Side-chain preferences of a minibinder against an actinomycete sensory transduction regulator

The target is a sensory transduction regulator from Actinomycetes, possibly a single domain of it. Its binding site combines helices, strands and loops.

Target sequence: MTDLARLSAILDGLGVAWEPGAREGETVVTLPGEHKLRTVVSLHVGARALELRAFVIRNPDERHEDFYRFLLRRALRLPGLGYAVDAAGDVYVTARVPLGGLDEQTVDELLGGVLAACDEPFDDLLRIGFWTSIRREWAWRVSRGEPTTNLEAFRSELEAEDGAG

Starting design, a 64-residue minibinder: MSLERMVEALLLYLLLRGPMLNLDRFVENSVNDEDEDLAELARLYKEDPEFREAVRRADEELRR

The site includes a charged patch (Arg136, Glu137, Arg141, Glu146), hydrophobic helical residues (Leu126, Phe130, Ile134) and a strand surface (Arg38, Val40, Phe55). All structures and binding outcomes here come from computation, and none has been measured. Each variant is made from the current lead and compared with it, and its mutations are carried forward only if it becomes the new lead. Mutated residues are always the binder's, and their contact partners the target's.

1. Arg17, in helix 1, forms a backbone hydrogen bond with target Leu37 and is mutated to Tyr. The mutation is predicted to destabilize the complex. No reliable binding geometry emerges, and a backbone contact alone does not explain why the side chain matters.

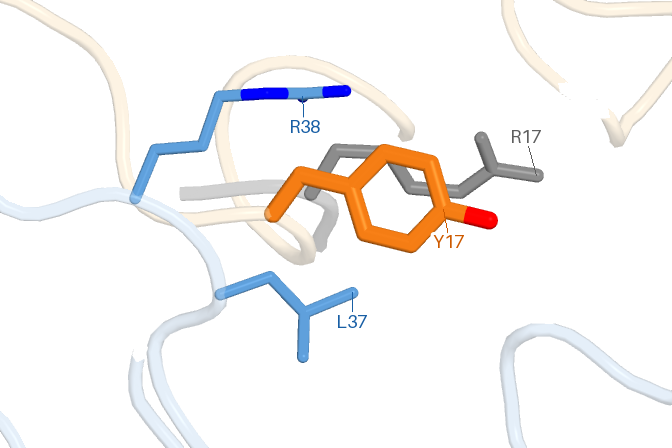
Arg17 to Tyr, with the old side chain in gray, the new one in orange, and target Leu37 and Arg38 in blue. Only one of the repeated predictions is pictured each time, with dashes for its possible hydrogen bonds; a bond that most other predictions lack is treated as absent in the text.

2. Leu12, which rests against target Glu137 from helix 1, is mutated to Glu. In this variant the modelled interaction is weakened. The binder cannot be placed with confidence, plausibly because a carboxylate is repelled by Glu137.

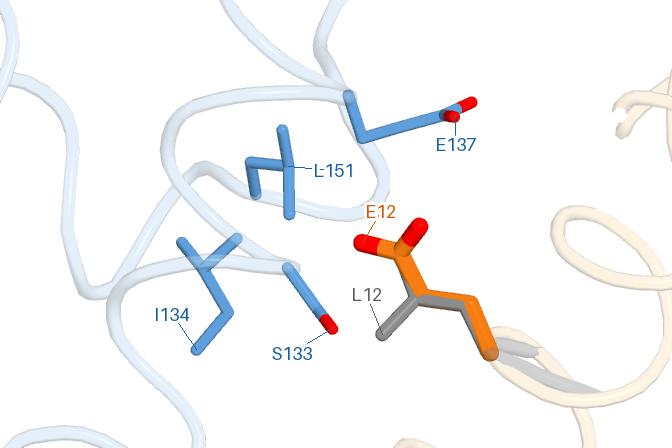
Leu12 to Glu, overlaid on the earlier pose, with target Ser133, Ile134, Glu137 and Leu151.

3. Ala9, a helix 1 residue with no persistent target contact, is mutated to Arg. Following this mutation, the binder is predicted to bind far more strongly, and the variant becomes the current lead. Arg9 lies against Glu137 and forms salt bridges with Glu137 and Glu146. These probably outweigh both its proximity to target Arg141 and the lost contact between binder Leu16 and Asn150.

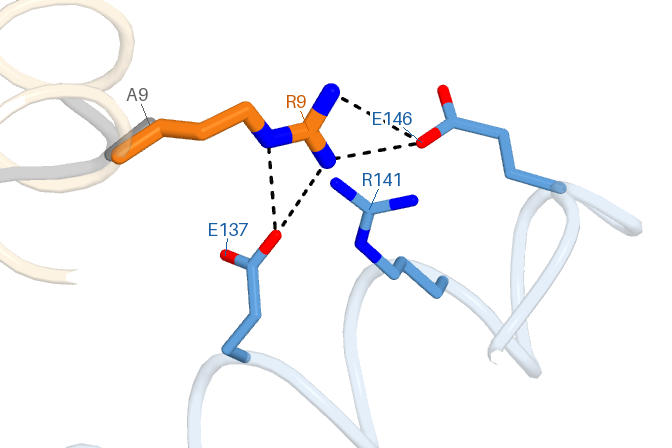
Ala9 to Arg, with target Glu137, Arg141 and Glu146.

4. Arg9, now bridging Glu137 and Glu146, is mutated to Thr. This greatly destabilizes the modelled complex. Thr9 only grazes Glu137 and Arg141, although binder Leu16 regains Asn150. A short, neutral side chain presumably lacks the reach and charge to engage the glutamates.

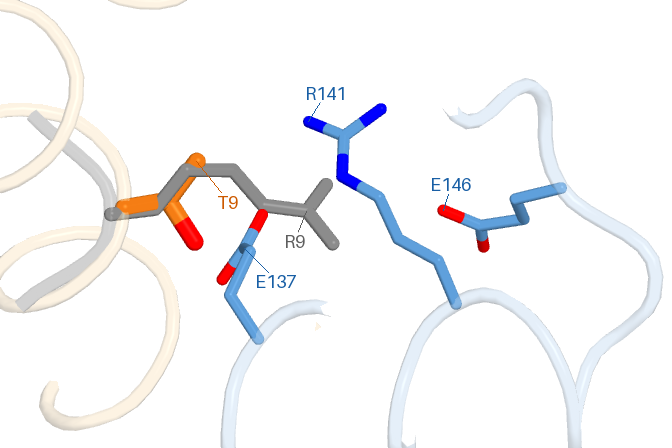
Arg9 to Thr, with target Glu137, Arg141 and Glu146.

5. Tyr13, in helix 1, hydrogen-bonds to Arg141 and lies against Asn150; it is mutated to Leu. The predicted interaction is roughly preserved, and the lead keeps Tyr. Leu13 meets Glu137, while binder Leu12 gains Ser133 and Ile134. Binder Arg5 trades packing against Trp140 for Arg136, and Arg9 loses its Glu137 packing and Glu146 salt bridge, so gains and losses may cancel.

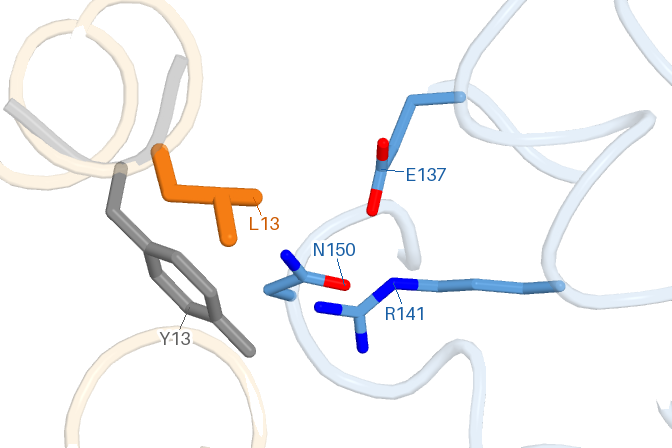
Tyr13 to Leu, with target Glu137, Arg141 and Asn150.

6. This variant combines Asp37 to Asn in helix 3 with Leu62 to Val and Arg63 to Met in helix 4. Asp37 pairs with Arg141, Leu62 contacts Arg58, and Arg63 pairs with Asp90. Following these mutations, the binder is expected to bind far more weakly. The new side chains scarcely reach the target, and binder Leu16 and Arg17 lose Ile134 and Leu37, respectively. The missing salt bridges are a likely cause, but no mutation can be singled out.

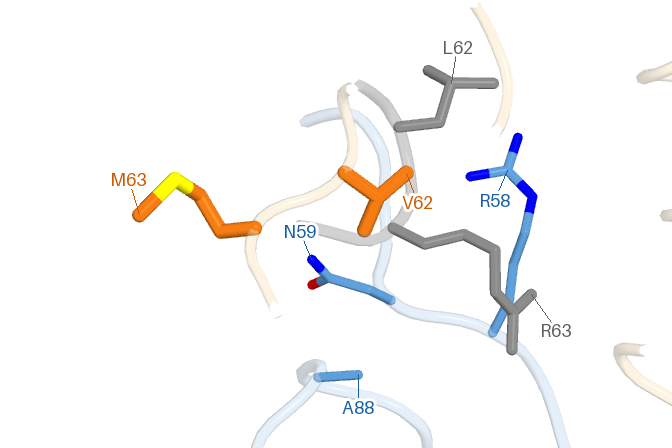
Leu62 to Val and Arg63 to Met, with the old binder overlaid on the new pose near target Arg58, Asn59 and Ala88.

7. Leu16, in helix 1, sits against target Ile134 in the current lead and is mutated to His. The mutation is predicted to destabilize the complex severely. No dependable pose results; a polar ring may be poorly suited to this hydrophobic surface.

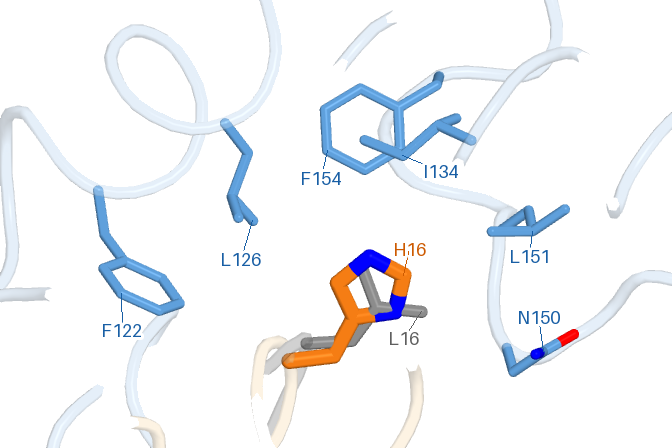
Leu16 to His, overlaid on the earlier pose, with target Phe122, Leu126, Ile134 and Leu151.

8. Tyr13, the partner of Arg141 and Asn150, is mutated to Glu. The computed interaction is greatly weakened. Glu13 forms a salt bridge with Arg141 and a hydrogen bond with Asn150, but binder Asp37 loses its own bridge to Arg141, and Arg9 its packing against Glu137. The new pair may merely replace an existing one while bringing negative charge near the target's glutamates.

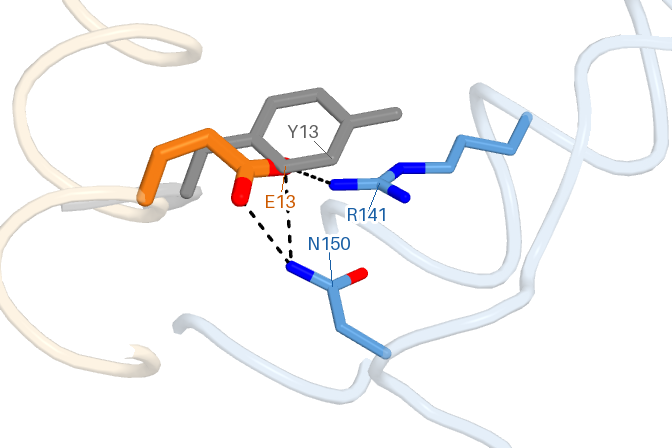
Tyr13 to Glu, with target Arg141 and Asn150.

9. Pro19, in the loop after helix 1, contacts target Phe55 and is mutated to Ile. The binder is then predicted to bind much more weakly. Ile19 lies against Leu37 and Arg38 instead, and binder Tyr13 loses Asn150. Proline's constrained backbone may help hold the loop in a suitable shape.

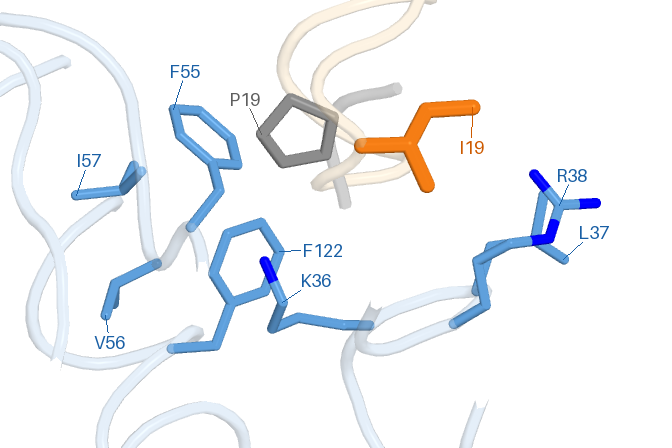
Pro19 to Ile, with target residues including Leu37, Arg38 and Phe55.

10. Glu8, in helix 1, forms a salt bridge with Arg136 and is mutated to Arg. The reversal strongly destabilizes the modelled complex. The binder's placement becomes uncertain, probably because attraction to Arg136 turns into repulsion.

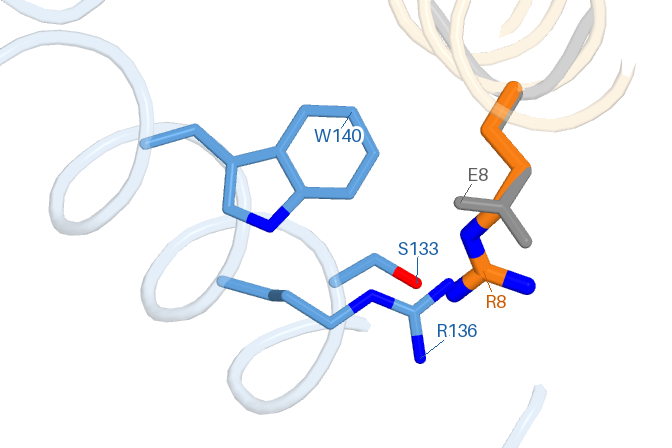
Glu8 to Arg, overlaid on the earlier pose, with target Ser133, Arg136 and Trp140.

11. Leu16, in contact with Ile134, is mutated to Phe. In this variant the predicted interaction is greatly weakened, and no well-defined pose is found. Together with the His result, this suggests that hydrophobicity is insufficient and that the surface accommodates leucine's shape better than a flat ring.

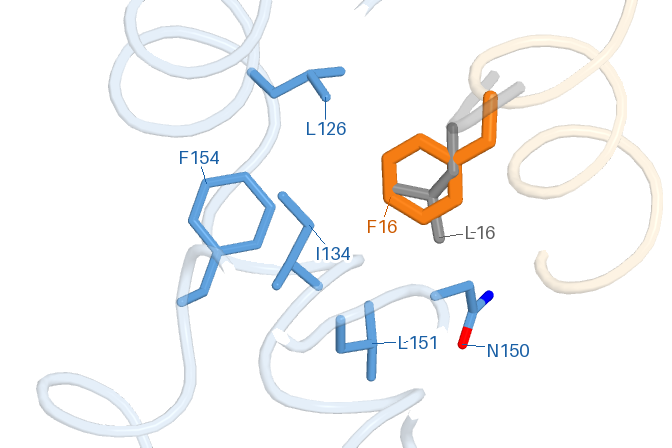
Leu16 to Phe, with target Leu126, Ile134, Asn150, Leu151 and Phe154.

12. Pro19 to Arg, Asn29 to Tyr and Asp37 to Ala are made together. Pro19 contacts Phe55, Asn29 in helix 2 brushes Arg38, and Asp37 pairs with Arg141. Following these mutations, the binder is expected to bind more weakly. Arg19 keeps Phe55 and Tyr29 settles against Arg38, but Ala37 cannot form the salt bridge, and binder Tyr13 exchanges Asn150 for Glu137. Loss of the bridge, the proline or both could be responsible.

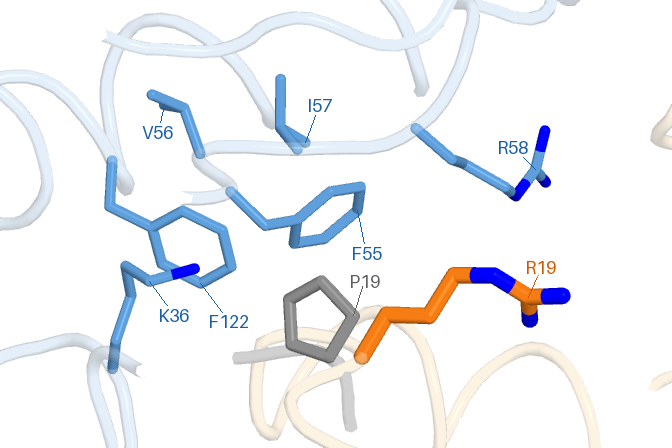
Pro19 to Arg, with target residues including Lys36, Phe55 and Ile57.

13. This variant carries Arg5 to Lys in helix 1, Leu21 to Gly in the loop and Leu62 to Arg. Arg5 pairs with Glu137 and rests on Trp140, close to Arg136; Leu21 contacts Phe55, and Leu62 contacts Arg58. The combination is predicted to stabilize the complex and becomes the current lead. Lys5 retains Glu137 and Trp140 without the close approach to Arg136, Gly21 makes no lasting contact, and Arg62 lies against Arg58 despite their like charges. Binder Leu16 gains Leu126, while Arg17 loses its bond to Leu37. Reduced repulsion or a more adaptable loop may help, but their effects are not separated.

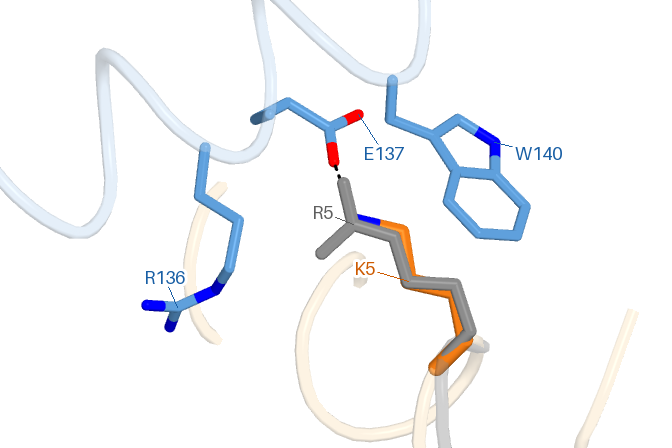
Arg5 to Lys, with target Arg136, Glu137 and Trp140.

14. Glu8 to Arg, Arg9 to Tyr and Met20 to Ser are combined. In this lead Glu8 only grazes Arg136, Arg9 bridges Glu137 and Glu146, and loop residue Met20 contacts Phe55 and Tyr92. The modelled interaction is greatly weakened. The binder shifts, with Arg8 reaching Glu137 and Trp140, Tyr9 meeting Arg141 and Glu146, and Ser20 hardly touching Phe55. Binder Lys5 switches from Glu137 to Glu146, and Tyr13 and Leu16 lose Arg141 and Leu126, respectively. The new contacts apparently cannot replace the earlier arrangement.

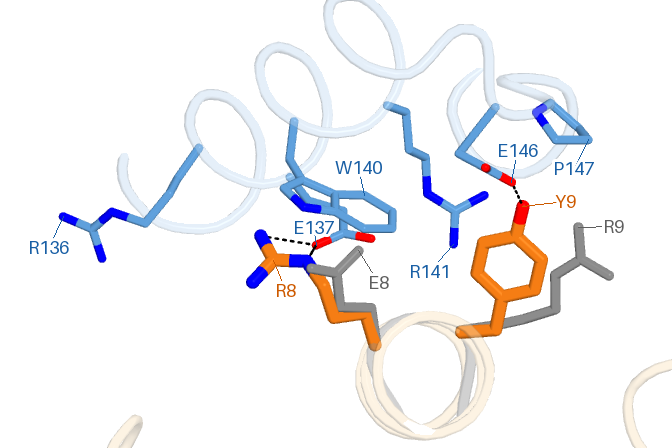
Arg9 to Tyr and Glu8 to Arg, with the old binder overlaid on the new pose near target Glu137, Trp140, Arg141 and Glu146.

15. Lys5 to Glu, Arg9 to Tyr and Leu12 to Arg alter residues that all contact Glu137, with Lys5 also touching Trp140 and Arg9 also pairing with Glu146. The binder is predicted to bind far more weakly. It adopts no convincing pose, plausibly because its salt bridges to the acidic residues are removed, though each mutation's share is unknown.

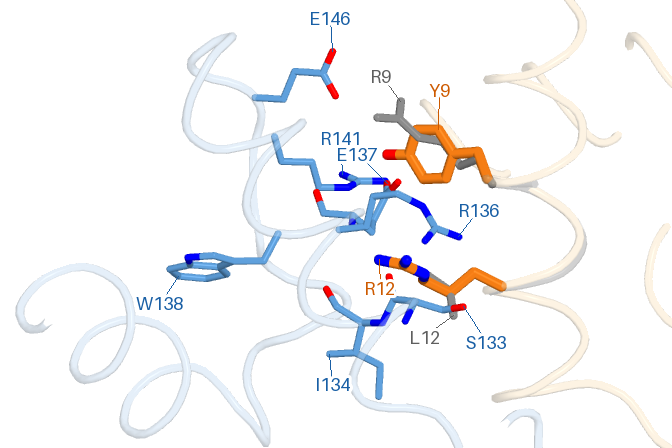
Arg9 to Tyr and Leu12 to Arg, overlaid on the earlier pose, with target Ile134, Glu137, Arg141 and Glu146.

16. Met20, which lies against Phe55 and Tyr92, is mutated to Asp. The mutation stabilizes the computed complex, and this variant becomes the current lead. Asp20 contacts Val40, while binder Pro19 gains Arg38 and Val40 and takes over from Gly18 a backbone hydrogen bond to target Lys36. Since Asp20 forms no salt bridge, the benefit may come from reseating the loop.

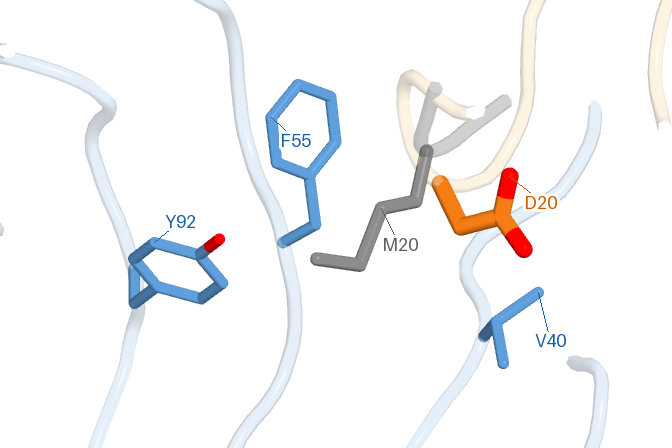
Met20 to Asp, with target Val40, Phe55 and Tyr92.

17. Arg9, still paired with Glu137 and Glu146, is mutated to Asp. In this variant the predicted interaction is weakened. Asp9 places negative charge beside Glu137, although binder Leu16 regains Asn150 and Gly18 regains Lys36. As with Thr, the lost salt bridges are the probable cause.

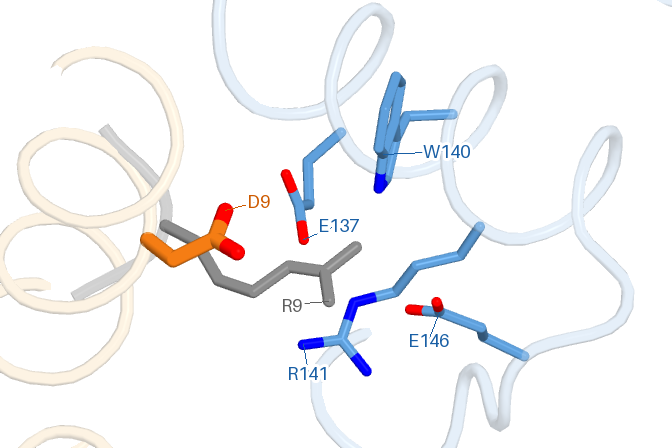
Arg9 to Asp, with target Glu137, Trp140, Arg141 and Glu146.

18. Arg62, which contacts Arg58 and makes a backbone hydrogen bond with Asn59, is mutated to Glu. The binder is expected to bind about as strongly as before, and the lead keeps Arg. Glu62 preserves those contacts and adds a salt bridge with Arg58, perhaps offset by repulsion from target Asp61.

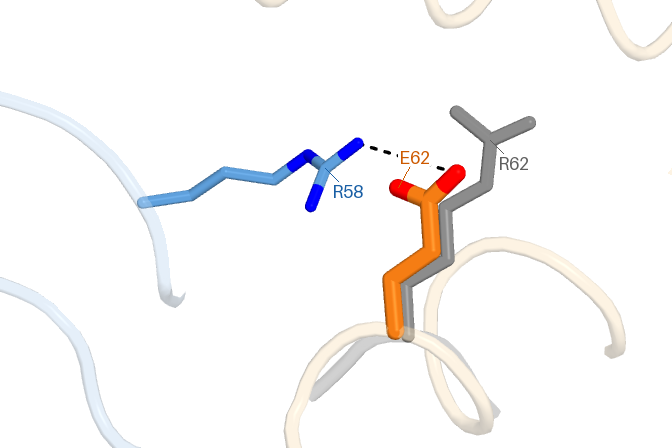
Arg62 to Glu, with target Arg58.

19. Arg63, the salt-bridge partner of Asp90, is mutated to Val. This leaves the predicted stability of the complex essentially unchanged, and Arg is retained. Val63 rests against Ala88, suggesting that the bridge contributes little or that nonpolar contact compensates for it.

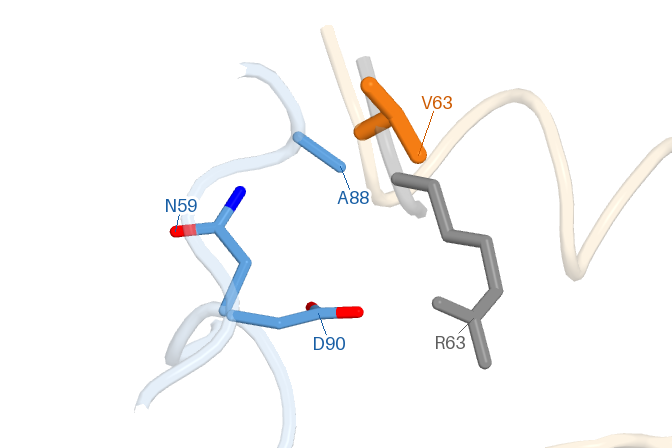
Arg63 to Val, with target Asn59, Ala88 and Asp90.

The best design overall is variant 16, which carries Arg5 to Lys, Ala9 to Arg, Met20 to Asp, Leu21 to Gly and Leu62 to Arg. It is predicted to bind far better than the starting design, and its interface is modelled with confidence.

Final sequence: MSLEKMVERLLLYLLLRGPDGNLDRFVENSVNDEDEDLAELARLYKEDPEFREAVRRADEERRR

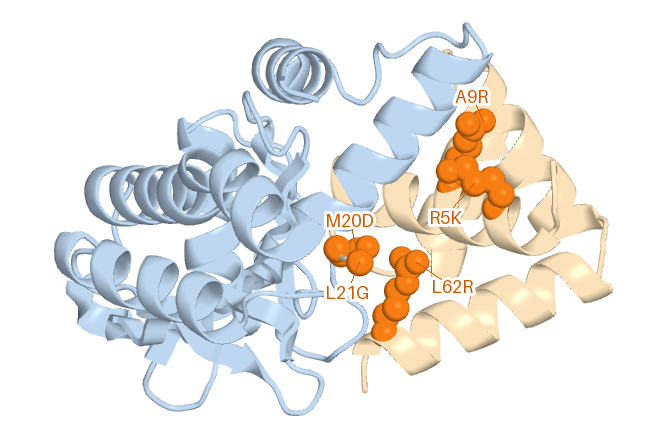
The final complex, with the target in pale blue, the binder in pale orange and side chains that differ from the start as orange spheres.

The predictions favor a binder whose first helix matches the target's charged patch. The clearest preference is for Arg at position 9, long enough to reach Glu137 and Glu146. Position 8 favors Glu opposite Arg136, and Lys5 serves against Glu137 and Trp140, though it is introduced only in combination. Leucine suits positions 12 and 16, and Leu15, never varied, covers Ile57, Leu126 and Phe130. Position 13 accepts Tyr or Leu, and position 17 prefers Arg to Tyr.

Beyond that helix, the predictions favor Pro19 and Asp20 against the strand surface. Asp37 opposite Arg141 appears worth keeping, on the evidence of combined mutations only. Helix 4 is more permissive, accepting Arg or Glu at position 62 and Arg or Val at 63. The predictions disfavor acidic residues at positions 9, 12 and 13, Thr at 9, Arg at 8, aromatic rings at 16 and replacement of the loop proline. An added salt bridge is best judged together with the contacts it displaces and the like charges around it.